Engineer: The target is a helix-turn-helix domain-containing protein from Streptosporangiales, possibly just one domain of it.

Target sequence: MKAGLSLAEIQRLPAVVDLVTAGQALGLGRTKTYALARTGDFPCRLIRVGKSYLVPTAELLSLLGLPPAGAPREPCDRPDTSAGPAAKE

Starting antibody Fv, numbered sequentially along each chain: VH: QVQLVQSGPEVKKPGASVKVSCKASGYTFTDFYISWVRQAPGQGLEWLGWIDPDSGETNYAQKFQGRVTMTTDTSTSTASMELRSLRSDDTAVYYCARYLRLRIRGLPRPIPTWWNPWGQGTLVTVSS VL: DIQMTQSPVSLSASVGDRVTITCRASQSIYTKLNWYQQKPGRAPKLLIYYATNLATGGPSRFSGRGSETEFSLTISSLQPEDFATYYCQQLYNSPFTFGQGTKLEIK

The predicted pose of the binder on its target:
Amino acid sequence: MKAGLSLAEIQRLPAVVDLVTAGQALGLGRTKTYALARTGDFPCRLIRVGKSYLVPTAELLSLLGLPPAGAPREPCDRPDTSAGPAAKE
Amino acid sequence: QVQLVQSGPEVKKPGASVKVSCKASGYTFTDFYISWVRQAPGQGLEWLGWIDPDSGETNYAQKFQGRVTMTTDTSTSTASMELRSLRSDDTAVYYCARYLRLRIRGLPRPIPTWWNPWGQGTLVTVSS
Amino acid sequence: DIQMTQSPVSLSASVGDRVTITCRASQSIYTKLNWYQQKPGRAPKLLIYYATNLATGGPSRFSGRGSETEFSLTISSLQPEDFATYYCQQLYNSPFTFGQGTKLEIK
Repeated sequence: MKAGLSLAEIQRLPAVVDLVTAGQALGLGRTKTYALARTGDFPCRLIRVGKSYLVPTAELLSLLGLPPAGAPREPCDRPDTSAGPAAKE
Repeated sequence: QVQLVQSGPEVKKPGASVKVSCKASGYTFTDFYISWVRQAPGQGLEWLGWIDPDSGETNYAQKFQGRVTMTTDTSTSTASMELRSLRSDDTAVYYCARYLRLRIRGLPRPIPTWWNPWGQGTLVTVSS
Repeated sequence: DIQMTQSPVSLSASVGDRVTITCRASQSIYTKLNWYQQKPGRAPKLLIYYATNLATGGPSRFSGRGSETEFSLTISSLQPEDFATYYCQQLYNSPFTFGQGTKLEIK
């Protein structure tokens, strides 16, 4: 079972989300998300609040090549044609 | 601790082949791609290609197509790069680097992000 | 191939200086640009990914800016450990090319 949020769901996220939700937006399962966070390898800045981590949604959108929340969508991120269509999970 | 540890230096003659290995530890080997980059003495960085340890899929820079082969052994968490038909201008330090790619539902292609960490480098000297 | 041109090729500066290094792409790469630091005899180390995002554990004095074809790396207050060579890399299209490097030296 692949974890993840749809593009529409990602664009409706609040300004800050928890670590698991951020992982889902990036196509990561819970186990991989925590493993990346533990090793300092999570691809977005983590804000520590008590025992929890928060992730700014703007950073998720930037990584995905999506416009900032509330902005009109633009086709600004062209796929890497040399990488091939390798969707894996 | 995430580490990539590379094999030792190599001295080769023109026309030979060299195989550089890169052993990963501290993370799930099949969750990340491995890229290979080289740096000639006193020069900049040049990308050779990447491999996905999960599928074995590769992508080679056109300059090296036909001369390079990248493989992985998931049982030992080891990536290898073989460069054939060596020339003197192949003298360089060869690096492996861990390469995160994100797979997003609804997007046609994985999104490359960051290359960290890098191996310590392997000097390959090609001399007549 | 996308050519990445760094400027300057070398730079002399003093501890405490504000330093800016630039990188220009031969075509739009949107924000798909990384910055690396390399000290002599060492592997490159990721500093900035996707033009503006500081790598985990990176010093806050480093920042990245830019999009499309023009990018910069700024060190707000230069420290002794920052004397190194800096490379930009595009991740938009294969081959994933690097800039030629900018060597930052003590004045």

Analyst: Every structure and outcome here is computed, and none is measured.

Engineer: Say we put Asp52Asn into heavy CDR-H2. The starting Fv has no reliable placement, so the aspartate's contacts are unknown. Predicted gain, loss, or no real change in binding?

Analyst: A predicted gain, making this mutant the incumbent. Asn52 forms no lasting contact with the target. Removing a negative charge may help, but the contacts don't explain it.

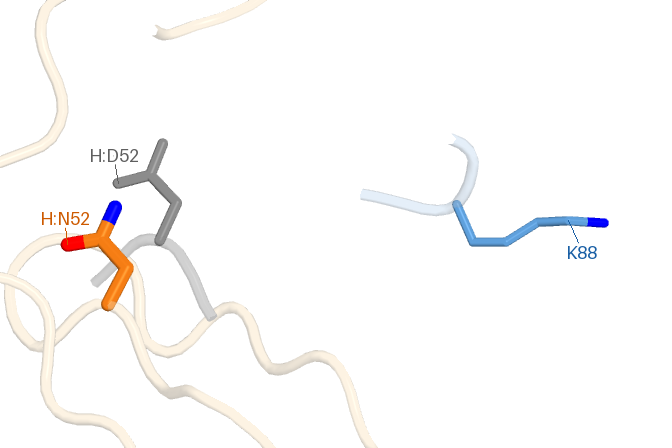
Heavy Asp52Asn with target Lys88; in close-ups the old side chain is gray, the new one orange and target residues blue. Here and below, any dashes link polar atoms that lie close in one sampled model; the description keeps to bonds found in a majority of the models.

Engineer: Heavy Ile111, in CDR-H3, rests against target Leu64. Is Ile111Leu predicted to improve on the incumbent?

Analyst: No, roughly equal, so it isn't kept. In a shifted pose, the leucine meets the target's helical Leu63 and Leu64, and heavy Trp114 gains target Asp41. Either isomer seems to suit this hydrophobic spot.

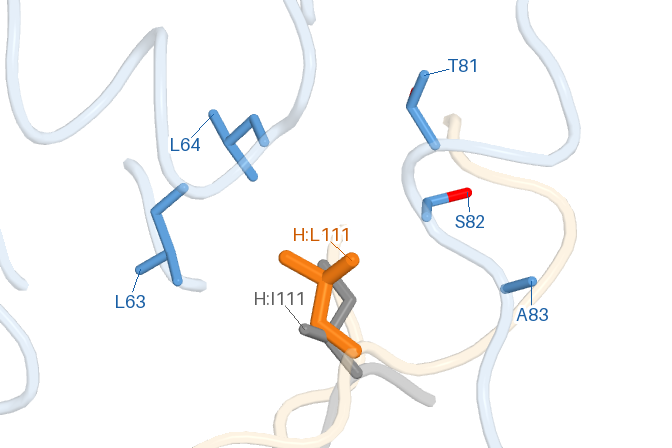
Heavy Ile111Leu with target Leu63 and Leu64.

Engineer: Heavy Trp114 in CDR-H3 lies against target Phe42 and Pro43, while light Lys32 in CDR-L1 hydrogen-bonds to target Leu63's backbone. State whether Trp114Tyr with Lys32Asn is favourable or unfavourable for predicted binding.

Analyst: Neither; it looks neutral, and the incumbent stays. The binder repositions: Tyr114 keeps target Pro43 and hydrogen-bonds to Asp41's backbone, while light Asn32 only grazes target Ser82 and Ala83. New contacts may offset lost ones.

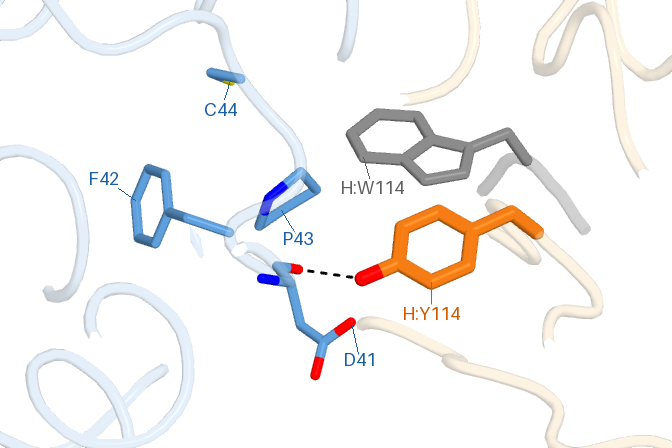
Heavy Trp114Tyr with target Asp41, Phe42 and Pro43.

Engineer: Say we make heavy Ile104Leu, where the CDR-H3 isoleucine touches target Leu26 and Leu64. Which way does predicted binding go?

Analyst: No real change, so we leave it out. The pose moves, and the leucine keeps target Leu64 while exchanging Leu26 for Leu7. One hydrophobic partner apparently substitutes for another.

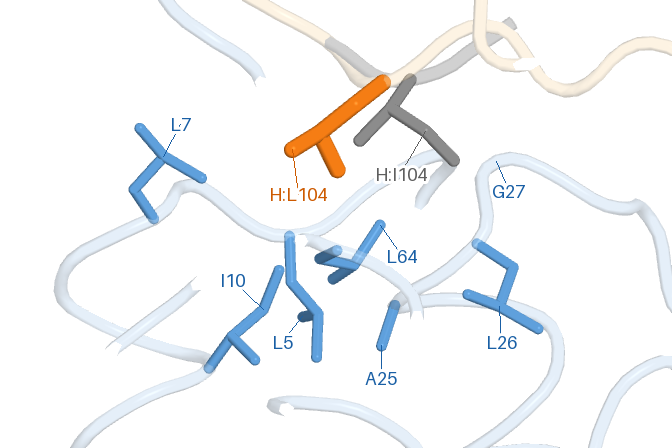
Heavy Ile104Leu with target Leu7, Leu26 and Leu64.

Engineer: Heavy Arg98, at the base of CDR-H3, forms a salt bridge with target Asp41. Is Arg98Gln a predicted improvement?

Analyst: No, a large step backward, and it is discarded. The Fv can no longer be placed reliably. Glutamine is polar but uncharged, which suggests that the charge pair anchors the interface.

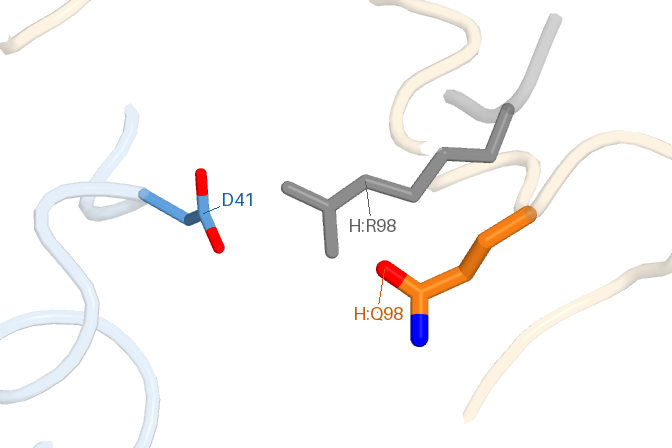
Heavy Arg98Gln with target Asp41.

Engineer: Take heavy Arg98Leu with heavy Ile111Val, replacing that same salt-bridging arginine and the isoleucine against target Leu64. Favourable or unfavourable in the prediction?

Analyst: Strongly unfavourable, and both are dropped. Again no dependable pose emerges. Losing the salt bridge is the likely cause, given the glutamine mutant, but the valine's share is unknown.

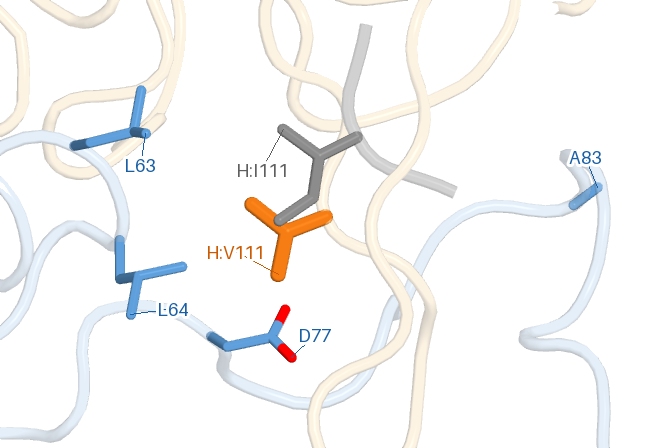
Heavy Ile111Val with target Leu63 and Leu64.

Engineer: Say we introduce light Tyr49Arg. This framework tyrosine skims target Pro43, Cys44, Arg45 and Glu59. Gain, loss, or no change in modelled binding?

Analyst: A gain, and this is the new incumbent. Arg49 itself only brushes the target loop from Phe42 to Arg45. The pose adjusts, bringing heavy Arg105 to target Ser6, heavy Arg109 to target Ala87, and light Lys32 to target Pro85. The benefit may therefore be indirect.

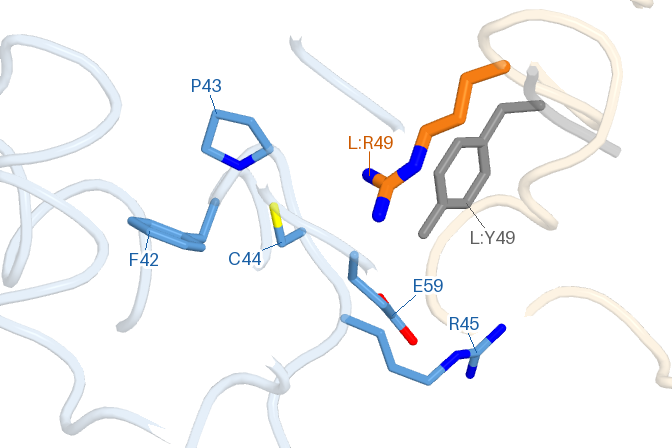
Light Tyr49Arg with target Phe42, Pro43, Cys44, Arg45 and Glu59.

Engineer: Heavy Arg101 in CDR-H3 leans on Glu89, at the end of the target's tail. Is Arg101Tyr expected to beat the incumbent?

Analyst: No, about level, so arginine stays. The tyrosine finds no consistent partner, and as the binder moves, heavy Trp50 loses target Glu89 and light Lys32 loses target Pro85. These tail contacts seem to contribute little.

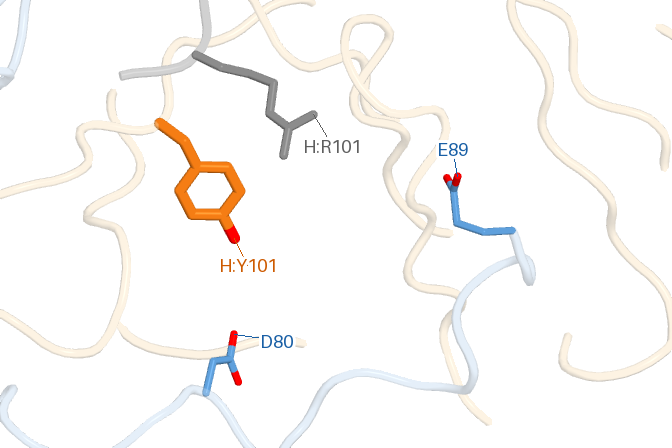
Heavy Arg101Tyr with target Asp80 and Glu89.

Engineer: Heavy Ile111 now just grazes target Leu64 and Pro85, and light Thr31 in CDR-L1 has no stable contact. Is Ile111Leu with Thr31Pro favourable for predicted binding?

Analyst: Favourable, and both carry forward. Leu111 settles against target Leu63, and light Pro31 against target Gly65. In the altered pose, heavy Phe32 reaches target Asp41 and light Arg49 hydrogen-bonds to target Pro43's backbone, while contacts with the tail's Pro85 and Ala87 go. Proline may stiffen its loop, but although Ile111Leu was neutral earlier, the background has changed, so neither edit can claim the credit.

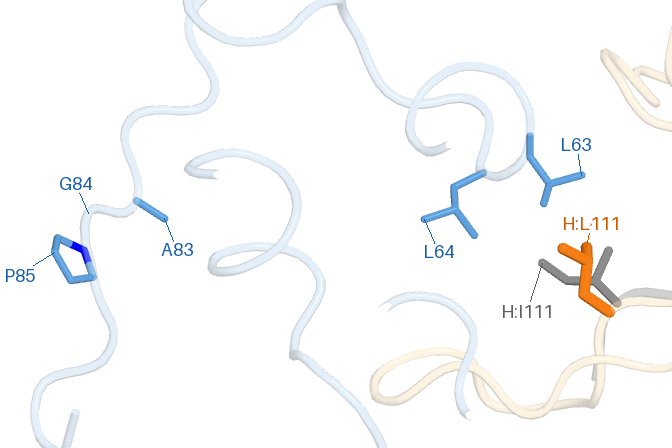
Heavy Ile111Leu with target Leu63, Leu64 and Pro85.

Engineer: Say we combine heavy Leu100Ile in CDR-H3 with light Tyr50Phe in CDR-L2. The leucine touches target Pro43, the tyrosine target Leu63. What happens to predicted binding?

Analyst: A large loss; neither is kept. Light Phe50 still meets target Leu63, but heavy Ile100 moves to target Asp41. Despite some new contacts, the displaced heavy chain loses Arg105's salt bridge to target Glu9, Leu102's hold on target Leu26, and Phe32's on target Asp41. Either isoleucine's branching near the backbone or the missing hydroxyl could be responsible.

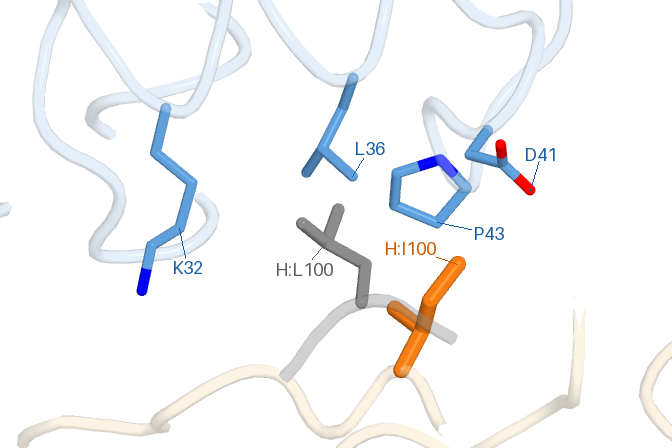
Heavy Leu100Ile with target Asp41 and Pro43.

Engineer: Heavy Ile104 sits against target Leu26 and Leu64, while heavy Trp115, also in CDR-H3, makes no persistent contact. Is Ile104Val with Trp115Phe a predicted improvement?

Analyst: Yes, and both join the incumbent. Val104 retains the same leucines, and Phe115 still has no target partner. Smaller side chains might let the loop sit more comfortably, but the contacts neither explain the gain nor separate the edits.

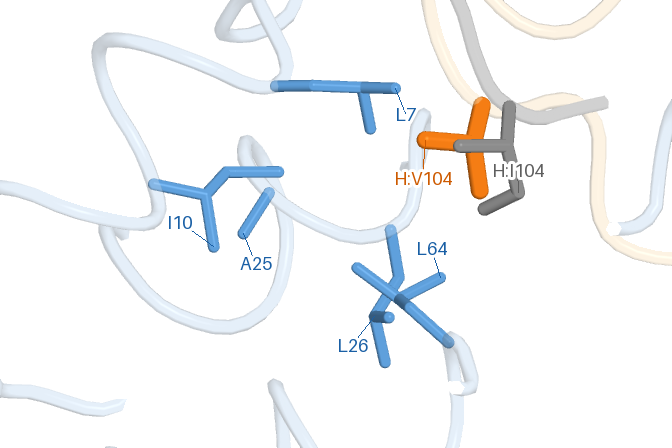
Heavy Ile104Val with target Leu26 and Leu64, the old binder laid onto the new pose.

Engineer: Heavy Leu107 in CDR-H3 contacts target Leu7, and light Lys32 now brushes target Pro79. State whether Leu107Ala with Lys32Leu helps or harms predicted binding.

Analyst: It harms it greatly, so the incumbent stands. Ala107 loses target Leu7, light Leu32 lies against target Pro85, and the pose change separates heavy Val2 from target Thr39. Lost hydrophobic contact or lost charge could be the cause; this mutant can't distinguish them.

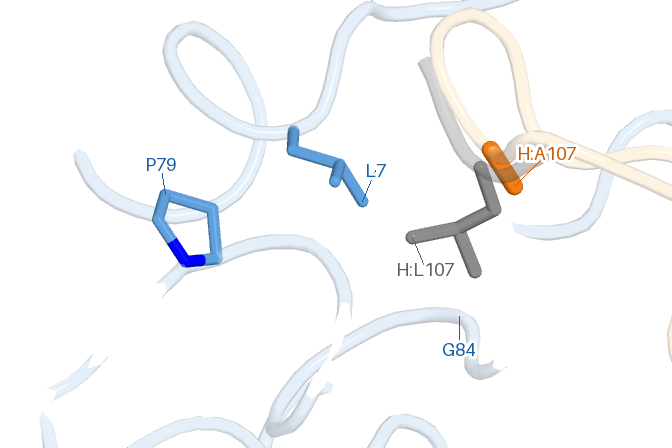
Heavy Leu107Ala with target Leu7 and Pro79.

Engineer: Say we instead pair heavy Leu107Ala, again trimming the contact with target Leu7, with heavy Tyr99Phe, a CDR-H3 position without a regular partner. Predicted gain, loss, or neither?

Analyst: No real change, and neither is adopted. Ala107 grazes target Leu7, while Phe99 stays unengaged. With the pose shifted, heavy Asp31 gains a backbone hydrogen bond to target Lys32, and heavy Leu102 leaves target Pro43. Alanine seems tolerable, unless Phe99 compensates.

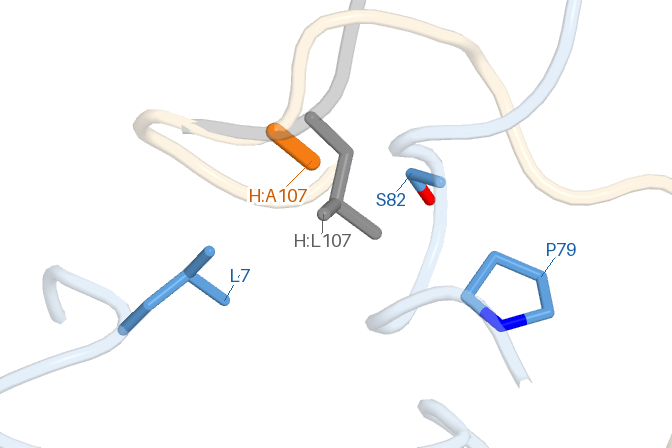
Heavy Leu107Ala with target Leu7, Pro79 and Ser82.

Engineer: And light Lys32Leu alone, replacing that faint contact with target Pro79? Is it predicted to improve on the incumbent?

Analyst: No, a large step backward, and lysine stays. The leucine holds no contact, though light Tyr30 picks up target Arg78. This edit alone could account for the earlier pair's loss. Since asparagine was tolerated in another mutant and background, the site may need polarity more than charge. So faint a contact doesn't explain the drop.

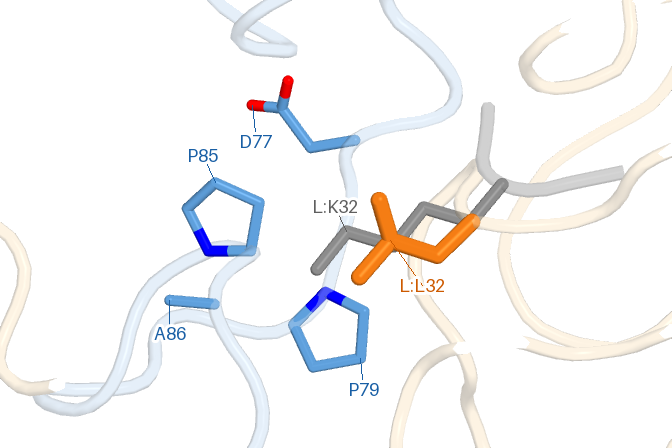
Light Lys32Leu with target Asp77, Pro79 and Pro85.

Engineer: Neither heavy Pro53 in CDR-H2 nor light Tyr30 in CDR-L1 consistently touches the target. Is Pro53Thr with Tyr30Gly favourable or unfavourable in the prediction?

Analyst: Neither; it looks neutral, and both are set aside. The new residues also lack steady partners, so these positions probably contribute little to the interface.

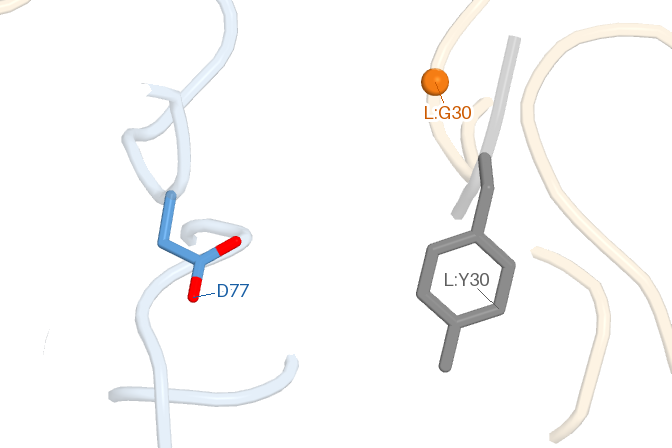
Light Tyr30Gly with target Asp77.

Engineer: Which design is best overall?

Analyst: The incumbent, with heavy Asp52Asn, Ile104Val, Ile111Leu and Trp115Phe, plus light Thr31Pro and Tyr49Arg. It is predicted to bind far better than the start, with moderate confidence in the interface.

Its sequence: VH: QVQLVQSGPEVKKPGASVKVSCKASGYTFTDFYISWVRQAPGQGLEWLGWINPDSGETNYAQKFQGRVTMTTDTSTSTASMELRSLRSDDTAVYYCARYLRLRVRGLPRPLPTWFNPWGQGTLVTVSS VL: DIQMTQSPVSLSASVGDRVTITCRASQSIYPKLNWYQQKPGRAPKLLIRYATNLATGGPSRFSGRGSETEFSLTISSLQPEDFATYYCQQLYNSPFTFGQGTKLEIK

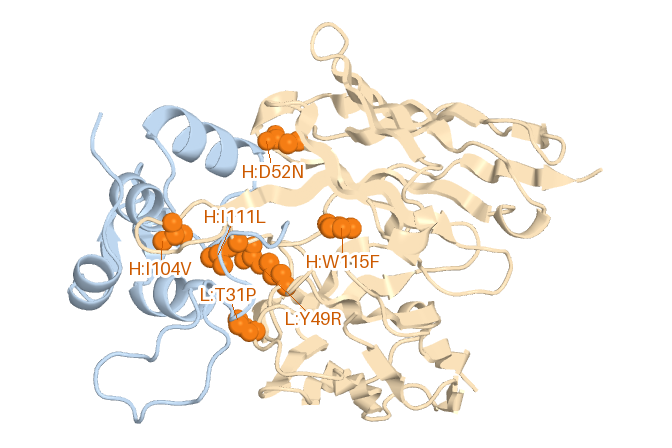
The whole final complex, target pale blue and binder pale orange, with side chains that differ from the start as orange spheres.

Engineer: What does this target want from a binder?

Analyst: The predictions favor a CDR-H3 that combines positive charge with hydrophobic packing. Heavy Arg98 opposite target Asp41 has the strongest support, and heavy Arg105 pairs with target Glu9. Aliphatic residues at heavy 100, 102 and 104 cover target Leu26, Leu28, Leu36, Pro43 and Leu64, while aromatic heavy Trp114 and light Tyr50 meet target Leu63.

At the target's tail, heavy Glu57 pairs with Lys88 and heavy Arg109 with Glu89, though contacts in that region shift readily. Away from the main contacts, the predictions favor asparagine at heavy 52, arginine at light 49 and a polar residue at light 32.

They argue against neutralizing heavy Arg98, putting leucine at light 32, or combining heavy Leu100Ile with light Tyr50Phe.